Biochemist: The target is a head-tail adaptor protein from Spirosoma, possibly just one domain of it. Our binder is a nanobody.

Target sequence: MIKQYPYQLWVLAVAESDVDNQGNFLESESQFVLTASCRDEANTGGQTVQLADSSTIKYDTLIQLPKSCPVIEAGASIKVLDGSTLRVEGIVKRFSRDQLHCRLWV

Starting nanobody: QVQLVESGGGLVQPGGSLRLSCAASGFTSSAFVTNWYRQVPGQGLEWVTSIFPDGETLYADSVKGRFTVSRDNPKSTVSLQMNSLKPEDTGVYYCMALIKGGRFSYHWGQGTQVTVSS

The predicted pose of the binder on its target:
Amino acid sequence: MIKQYPYQLWVLAVAESDVDNQGNFLESESQFVLTASCRDEANTGGQTVQLADSSTIKYDTLIQLPKSCPVIEAGASIKVLDGSTLRVEGIVKRFSRDQLHCRLWV
Amino acid sequence: QVQLVESGGGLVQPGGSLRLSCAASGFTSSAFVTNWYRQVPGQGLEWVTSIFPDGETLYADSVKGRFTVSRDNPKSTVSLQMNSLKPEDTGVYYCMALIKGGRFSYHWGQGTQVTVSS
Repeated sequence: MIKQYPYQLWVLAVAESDVDNQGNFLESESQFVLTASCRDEANTGGQTVQLADSSTIKYDTLIQLPKSCPVIEAGASIKVLDGSTLRVEGIVKRFSRDQLHCRLWV
Repeated sequence: QVQLVESGGGLVQPGGSLRLSCAASGFTSSAFVTNWYRQVPGQGLEWVTSIFPDGETLYADSVKGRFTVSRDNPKSTVSLQMNSLKPEDTGVYYCMALIKGGRFSYHWGQGTQVTVSS
């Protein structure tokens, strides 16, 4: 059986208690946390994506996610795993919530 | 302020069942992901199961078919039904919520002991 989202997206998150007096998170208590199911697709065609400042950039991997996934903003560190196997690691370039899916460009 | 409180742990014989609960307060009406982990003696922290906002669930291979995770949104609780328990399931079970404020943050509960022994 072919699953639509057979892989797992992990996002770097911080522990609650690691916030300074100005509300900034401290890196000493960061870890990757399972965030959503997903499917990654390599960008073999050299396509680009438009960023929030209207510039364009090439991306390495497009990740599709269920519509219900949380917003994963540009700059977030992510991994895609298949069980214990690392498939993708990178920094999010753009996130989009569409009518049927979410998409994440890395 | 986010709080997670686990309950339902205890001593049970092999083949028995337990139902754990994770009560959450202090975050928005939809936690993004609730995870169950366990600390097994002599091993590191092990992922057990996850439940996502749309109700999708994932299970570690070691617990598939024996454990069931579910959510009661009105009560802000996540439950873990553990059936056919084995001695290797012994450990401290933690729930962990992934939440997004300005950044992604995670929040652990205090843990509940499960002991499977004759």

Where does it sit?

Structural biologist: Against strands spanning target residues 8–15 and 30–37, and nearby loops including E16 and P66–E73. Numbering is sequential along each chain, not an antibody scheme. All structures and binding outcomes here are predictions, with no measurements behind them.

Biochemist: The first candidate carries L58V in CDR2 and I99L in CDR3. L58 grazes target Q8 and L34; I99 has no steady partner. Better binder or worse?

Structural biologist: Better, by prediction, so it becomes the incumbent, our best so far. V58 settles against target Q8, while L99 stays free. Framework W47 gains target W10, and S105 replaces H107 in hydrogen bonding to target E16. The shorter valine may fit more neatly, though neither mutation is isolated.

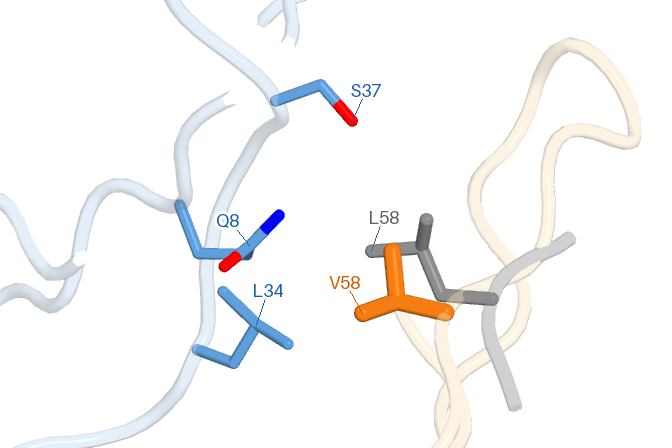
L58V near target Q8, L34 and S37, with the old side chain gray, the new one orange and target residues blue. Dashes in these pictures mark polar contacts in a single prediction; the text goes by what most predictions agree on, which may be fewer bonds.

Biochemist: In CDR2, F52 lies across target L34, T35 and A36, and P53 brushes target S68. Do F52L and P53S reinforce the interaction?

Structural biologist: No, it is likely left as is, and the incumbent stays. L52 trades target T35 for S37, and S53 hydrogen bonds to target S68, but binder K100 loses its salt bridge to target E73. Gains and losses may cancel.

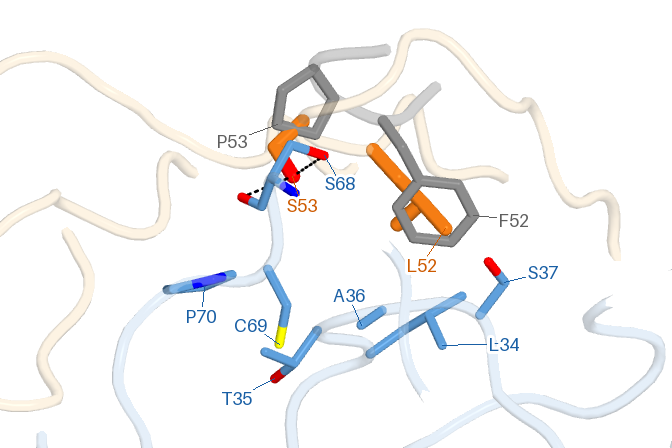
F52L and P53S beside target L34–S37 and S68–P70.

Biochemist: In CDR3, Y106 contacts target A13, V14, A15, Q31 and V33, with backbone hydrogen bonds to V14 and E16. H107 rests on target E16. Would Y106W with H107R hurt the grip?

Structural biologist: Yes, predicted binding weakens. W106 keeps only target A13 and A15, without the backbone bonds, and R107 finds no lasting partner. The larger indole may prevent close backbone pairing.

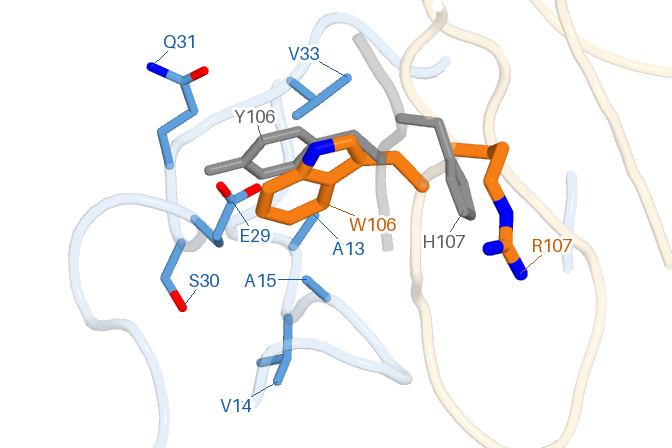
Y106W and H107R, with target A13–A15, Q31 and V33.

Biochemist: Also in CDR3, L98 covers target V33 and T35. F104 nestles among target V11, A13, T35, P70 and I72, its backbone bonded to V14. Do L98K and F104W cost us anything?

Structural biologist: Yes, a great deal of predicted binding. No reliable arrangement of the complex emerges. Burying a charge or crowding the phenylalanine's pocket could each be responsible.

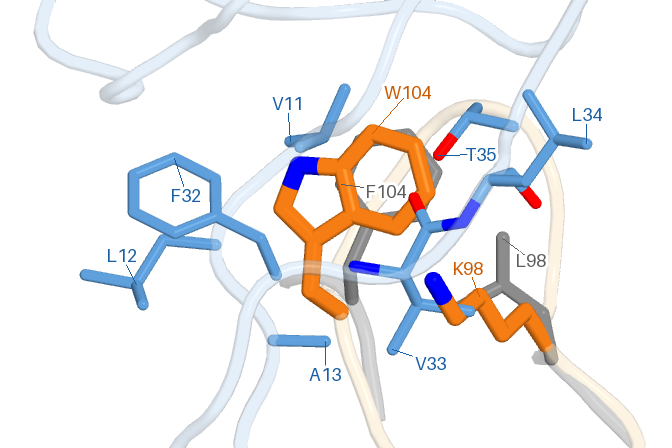
F104W and L98K overlaid on the earlier design's pose, near target V11, A13, V33 and T35.

Biochemist: In CDR2, S50 skims target L34 and D54 leans on target S68. Are S50R and D54N likely to hurt?

Structural biologist: Yes, severely; the prediction cannot place the binder with confidence. Arginine may be too bulky and charged beside that leucine, though losing the aspartate could matter too.

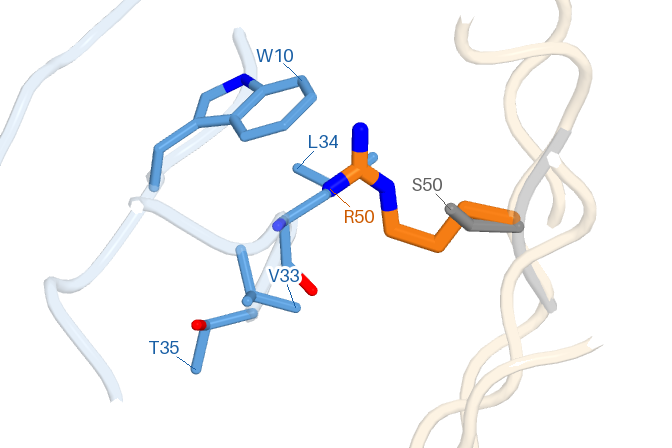
S50R overlaid on the earlier design's pose, near target W10 and V33–T35.

Biochemist: CDR3's R103 touches target V14 and F25, and Y106 lies along target A13–E16. Does R103M with Y106W make a better or worse binder?

Structural biologist: A far worse one, computationally. The binder shifts, M103 disengages, and W106 holds just target A13 and V33. The backbone bonds vanish again, casting suspicion on the shared tryptophan.

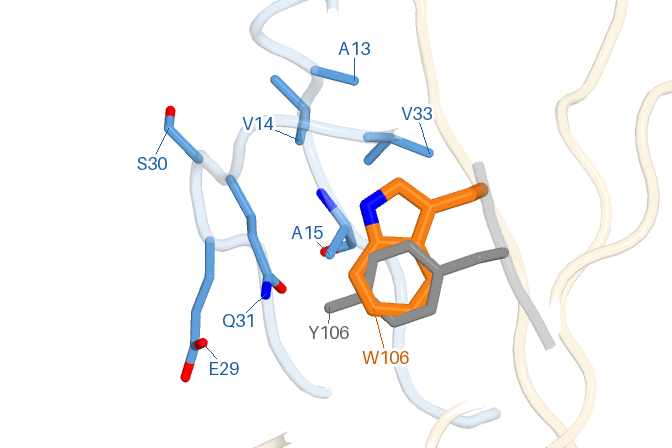
Y106W beside target A13–A15, Q31 and V33.

Biochemist: Now F52L with Y106E, replacing the rings on target L34–A36 and A13–A15. Is the interaction reinforced?

Structural biologist: No, likely badly undermined. The pose moves, E106 hardly reaches target A13 and V33, and binder F104 loses its backbone bond. Since F52L was tolerated alongside P53S, the likelier culprit is a carboxylate facing nonpolar residues.

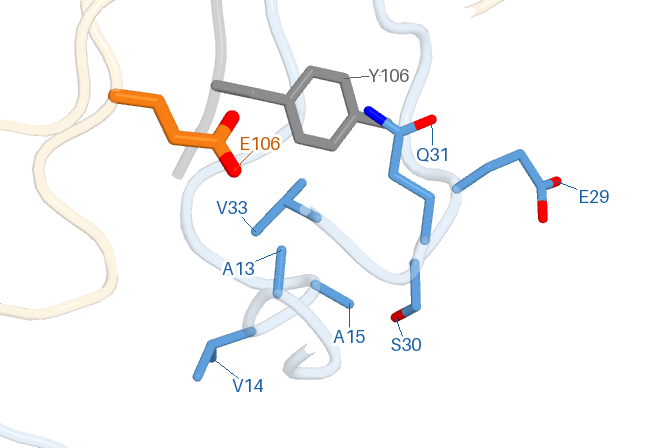
Y106E beside target A13–A15, Q31 and V33.

Biochemist: V58 sits on target Q8, while CDR3's S105 touches target V14 and hydrogen bonds to E16. Would V58L with S105M hurt the grip?

Structural biologist: Yes, modelled binding weakens sharply. L58 makes only glancing contacts, and M105 touches target E16 without the hydrogen bond. Reversing the earlier valine mutation may contribute, but these small contact changes hardly explain so large a drop.

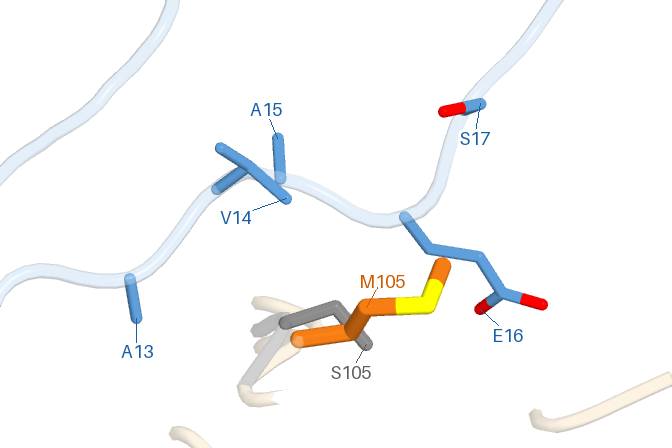
S105M near target A13–S17.

Biochemist: Do D54E and L98K cost anything, with D54 against target S68 and L98 over target V33 and T35?

Structural biologist: Yes, the predicted loss is large, and no dependable pose remains. Both candidates with K98 behave this way, suggesting that this patch rejects a charge, although each carries another mutation.

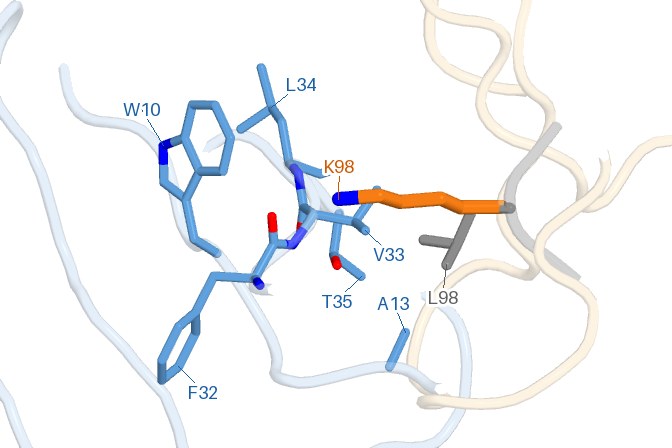
L98K overlaid on the earlier design's pose, near target A13 and V33–T35.

Biochemist: D54S changes that neighbour of target S68 again, and G102N replaces a CDR3 glycine just within reach of target E73. Likely to hurt?

Structural biologist: Yes, it likely hurts greatly. Neither new residue holds a contact, and binder V33, F52 and L98 each lose some packing on the target's V33–T35 stretch. Serine may be too short, or the loop may need glycine's flexibility.

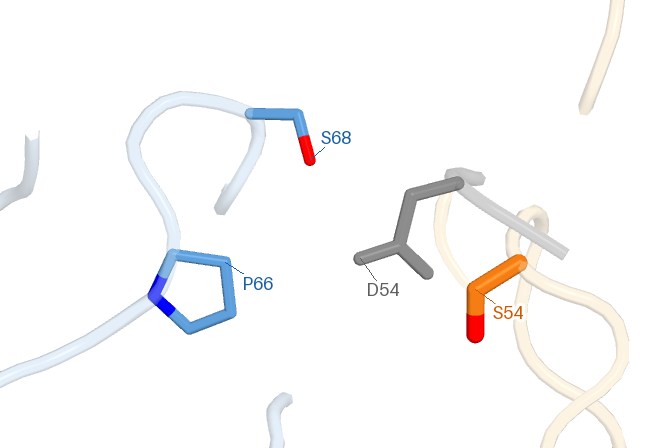
D54S near target P66 and S68.

Biochemist: The binder's F32, in CDR1, rests on target P70, and CDR3's G101 has no regular partner. With F32N and G101R, better or worse?

Structural biologist: Better, as modelled, and this is the new incumbent. Neither new side chain makes a steady contact here, so the contacts don't explain the gain. That phenylalanine does appear dispensable.

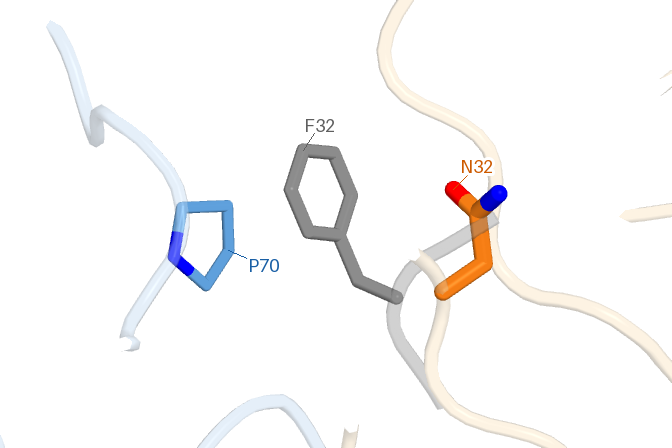
F32N beside target P70.

Biochemist: Also in CDR1, A31 has no consistent contact, and the binder's V33 touches target T35. Do A31I and V33G reinforce the interaction?

Structural biologist: Yes, likely reinforced, and both join the incumbent. Neither engages the target steadily, but binder D54, V58 and R103 gain packing on target S68, L34 and F25, respectively. Removing the valine may let neighbouring loops settle closer.

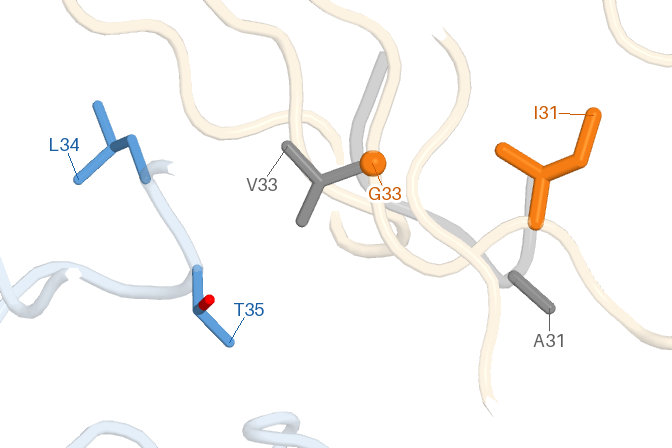
V33G and A31I, with target L34 and T35.

Biochemist: L98 still covers target V33 and T35, and Y106 now spans target A13–A15, S30 and Q31. Would L98V with Y106E hurt the grip?

Structural biologist: Yes, predicted binding falls steeply. V98 no longer reaches target T35. E106 keeps both backbone bonds but packs only against target A15 and Q31. Backbone pairing apparently isn't enough without side-chain coverage.

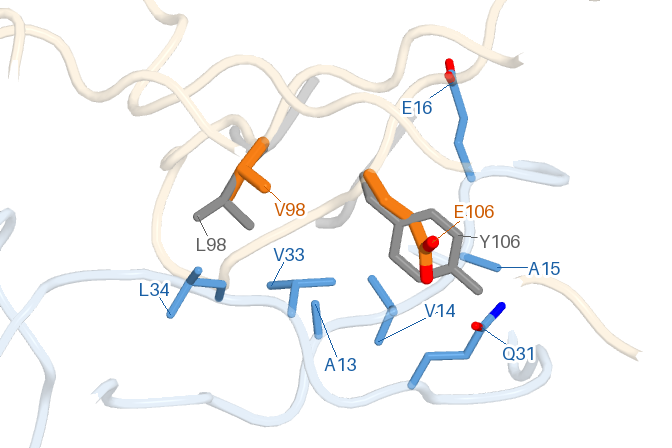
Y106E and L98V beside target A13–E16, Q31 and V33.

Biochemist: CDR1's N35 lightly touches target V33 and L34, and CDR2's E56 hydrogen bonds to target S37. Do N35Y and E56V cost us?

Structural biologist: Yes, heavily, with no convincing pose predicted. Tyrosine may overfill the space by the strand, and valine cannot supply the side-chain hydrogen bond.

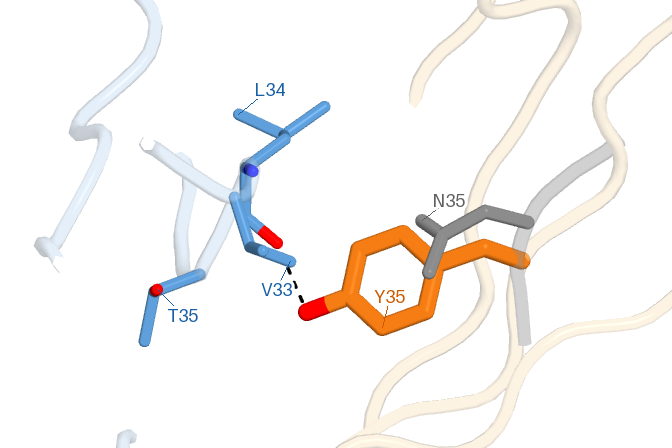
N35Y near target V33–T35.

Biochemist: Are E56L and L98F likely to hurt, given E56's bond to target S37 and L98's place on target V33 and T35?

Structural biologist: Yes, they likely do. L56 merely brushes target S37 and P66. F98 adds target A13, but binder F104 loses target T35 and K100 loses target V71. The extra ring may displace its neighbours.

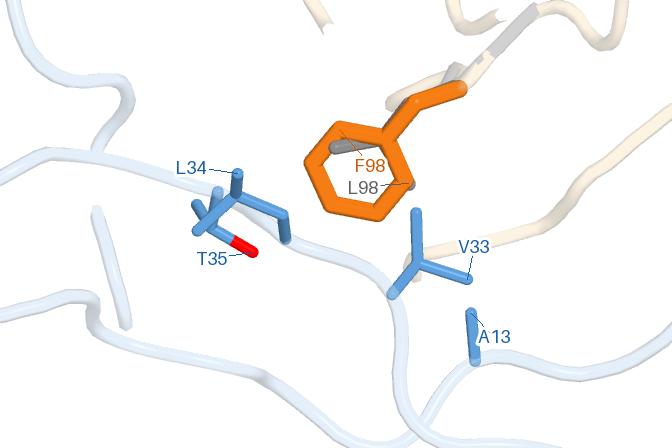
L98F beside target A13 and V33–T35.

Biochemist: S50M and F52L replace a slight contact with target L34 and a broad one with L34–A36. Better or worse?

Structural biologist: Worse, in the prediction. M50 packs against target L34, but L52 retains only target A36. Methionine may take up room without making good the ring's coverage.

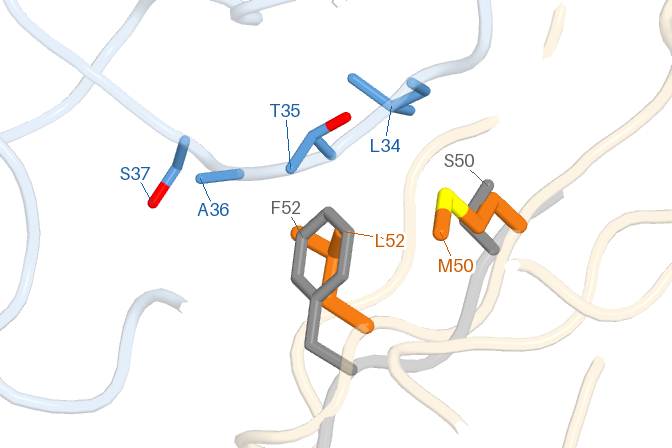
F52L and S50M along target L34–S37.

Biochemist: F52S and Y106N remove the rings over target L34–A36 and A13–A15. Is the interaction reinforced?

Structural biologist: No, likely severely undermined. S52 keeps the same neighbours, but N106 makes only faint contacts and lacks the backbone bonds. Binder D54 also leaves target S68. New hydrogen bonds elsewhere apparently cannot replace the aromatic surface.

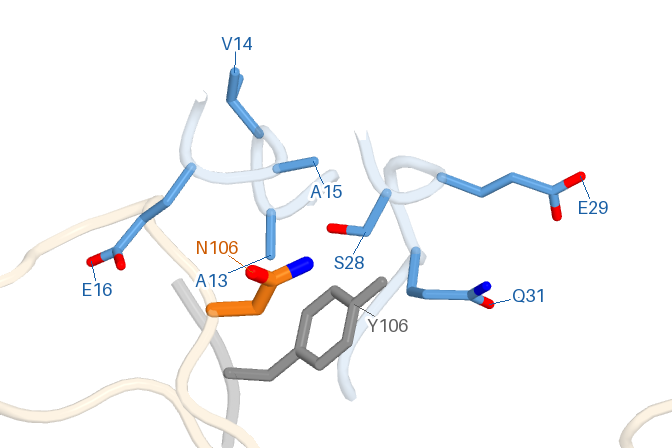
Y106N near target A13–E16 and Q31.

Biochemist: F104 fills the pocket between target V11, A13 and I72, with Y106 on the strand alongside. Would F104Y with Y106W hurt the grip?

Structural biologist: Yes, drastically, in the model. The binder shifts, Y104 retains only target P70, and W106 only target A13 and V33. Both lose their backbone bonds. A hydroxyl may suit this nonpolar pocket poorly, but W106 is already suspect.

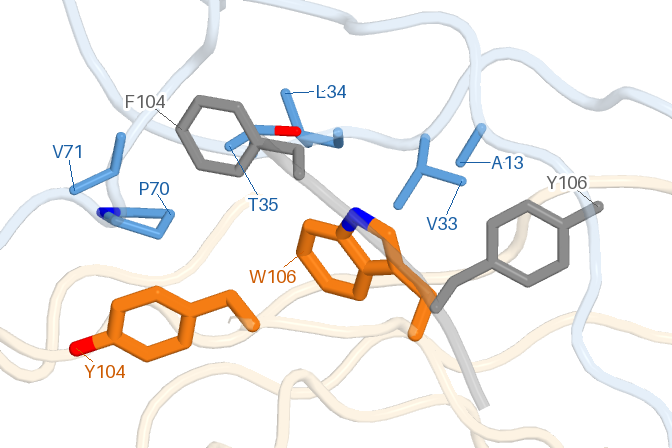
Y106W and F104Y near target A13, V33, T35 and P70, with the old binder overlaid on the new pose.

Biochemist: E56 bonds to target S37, while S105 now only grazes target A13, V14 and E16. Do E56D and S105Y cost anything?

Structural biologist: No, predicted binding holds, and the incumbent stays. The shorter D56 loses the hydrogen bond, while Y105 packs against target V14, perhaps compensating. So bulk at 105 is not necessarily harmful.

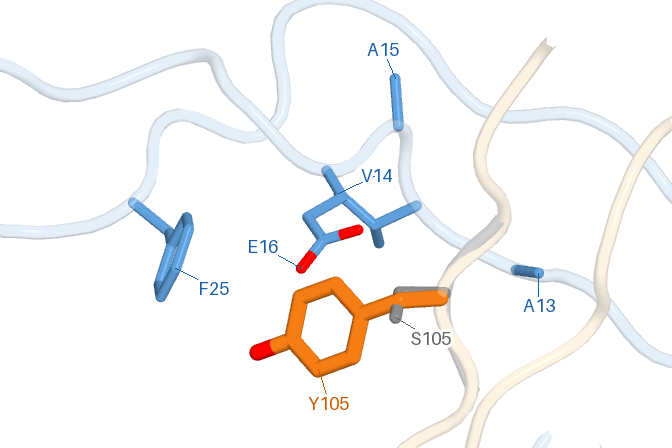
S105Y beside target A13–E16 and F25.

Biochemist: Which design comes out best overall?

Structural biologist: The one carrying A31I, F32N, V33G, L58V, I99L and G101R, predicted to bind far better than the start.

Final nanobody: QVQLVESGGGLVQPGGSLRLSCAASGFTSSINGTNWYRQVPGQGLEWVTSIFPDGETVYADSVKGRFTVSRDNPKSTVSLQMNSLKPEDTGVYYCMALLKRGRFSYHWGQGTQVTVSS

Its interface is confidently modelled. This model also shows N32 against target P70, L99 against target E16, and a salt bridge from R101 to E16, none of them steady when those mutations first appeared.

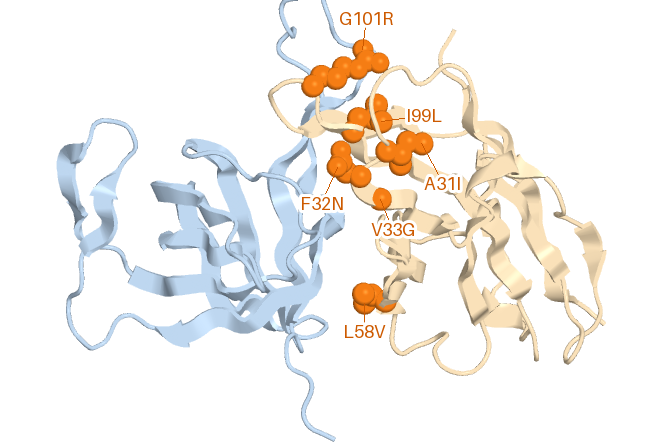
The final complex, with the target pale blue, the binder pale orange and side chains that differ from the start as orange spheres.

Biochemist: What does this target want from a binder?

Structural biologist: The predictions favor a CDR3 that pairs its backbone with target V14 and E16, with phenylalanine at 104 in the nonpolar pocket, tyrosine at 106 along the strand, and leucine at 98 over target V33 and T35. Around that core, they favor K100 and R101 facing target E73 and E16, aspartate at 54 by target S68, and a compact valine at 58. Binder W47 and F52 cover target L34, although leucine at 52 can be tolerated.

The improvements come from peripheral positions, including a smaller residue at binder 33. The predictions argue against charge at 98 or 106, larger rings at 104 or 106, bulk at 35 or 50, and nonpolar replacements at 56. Because the mutations come in pairs, each single-position preference remains an inference.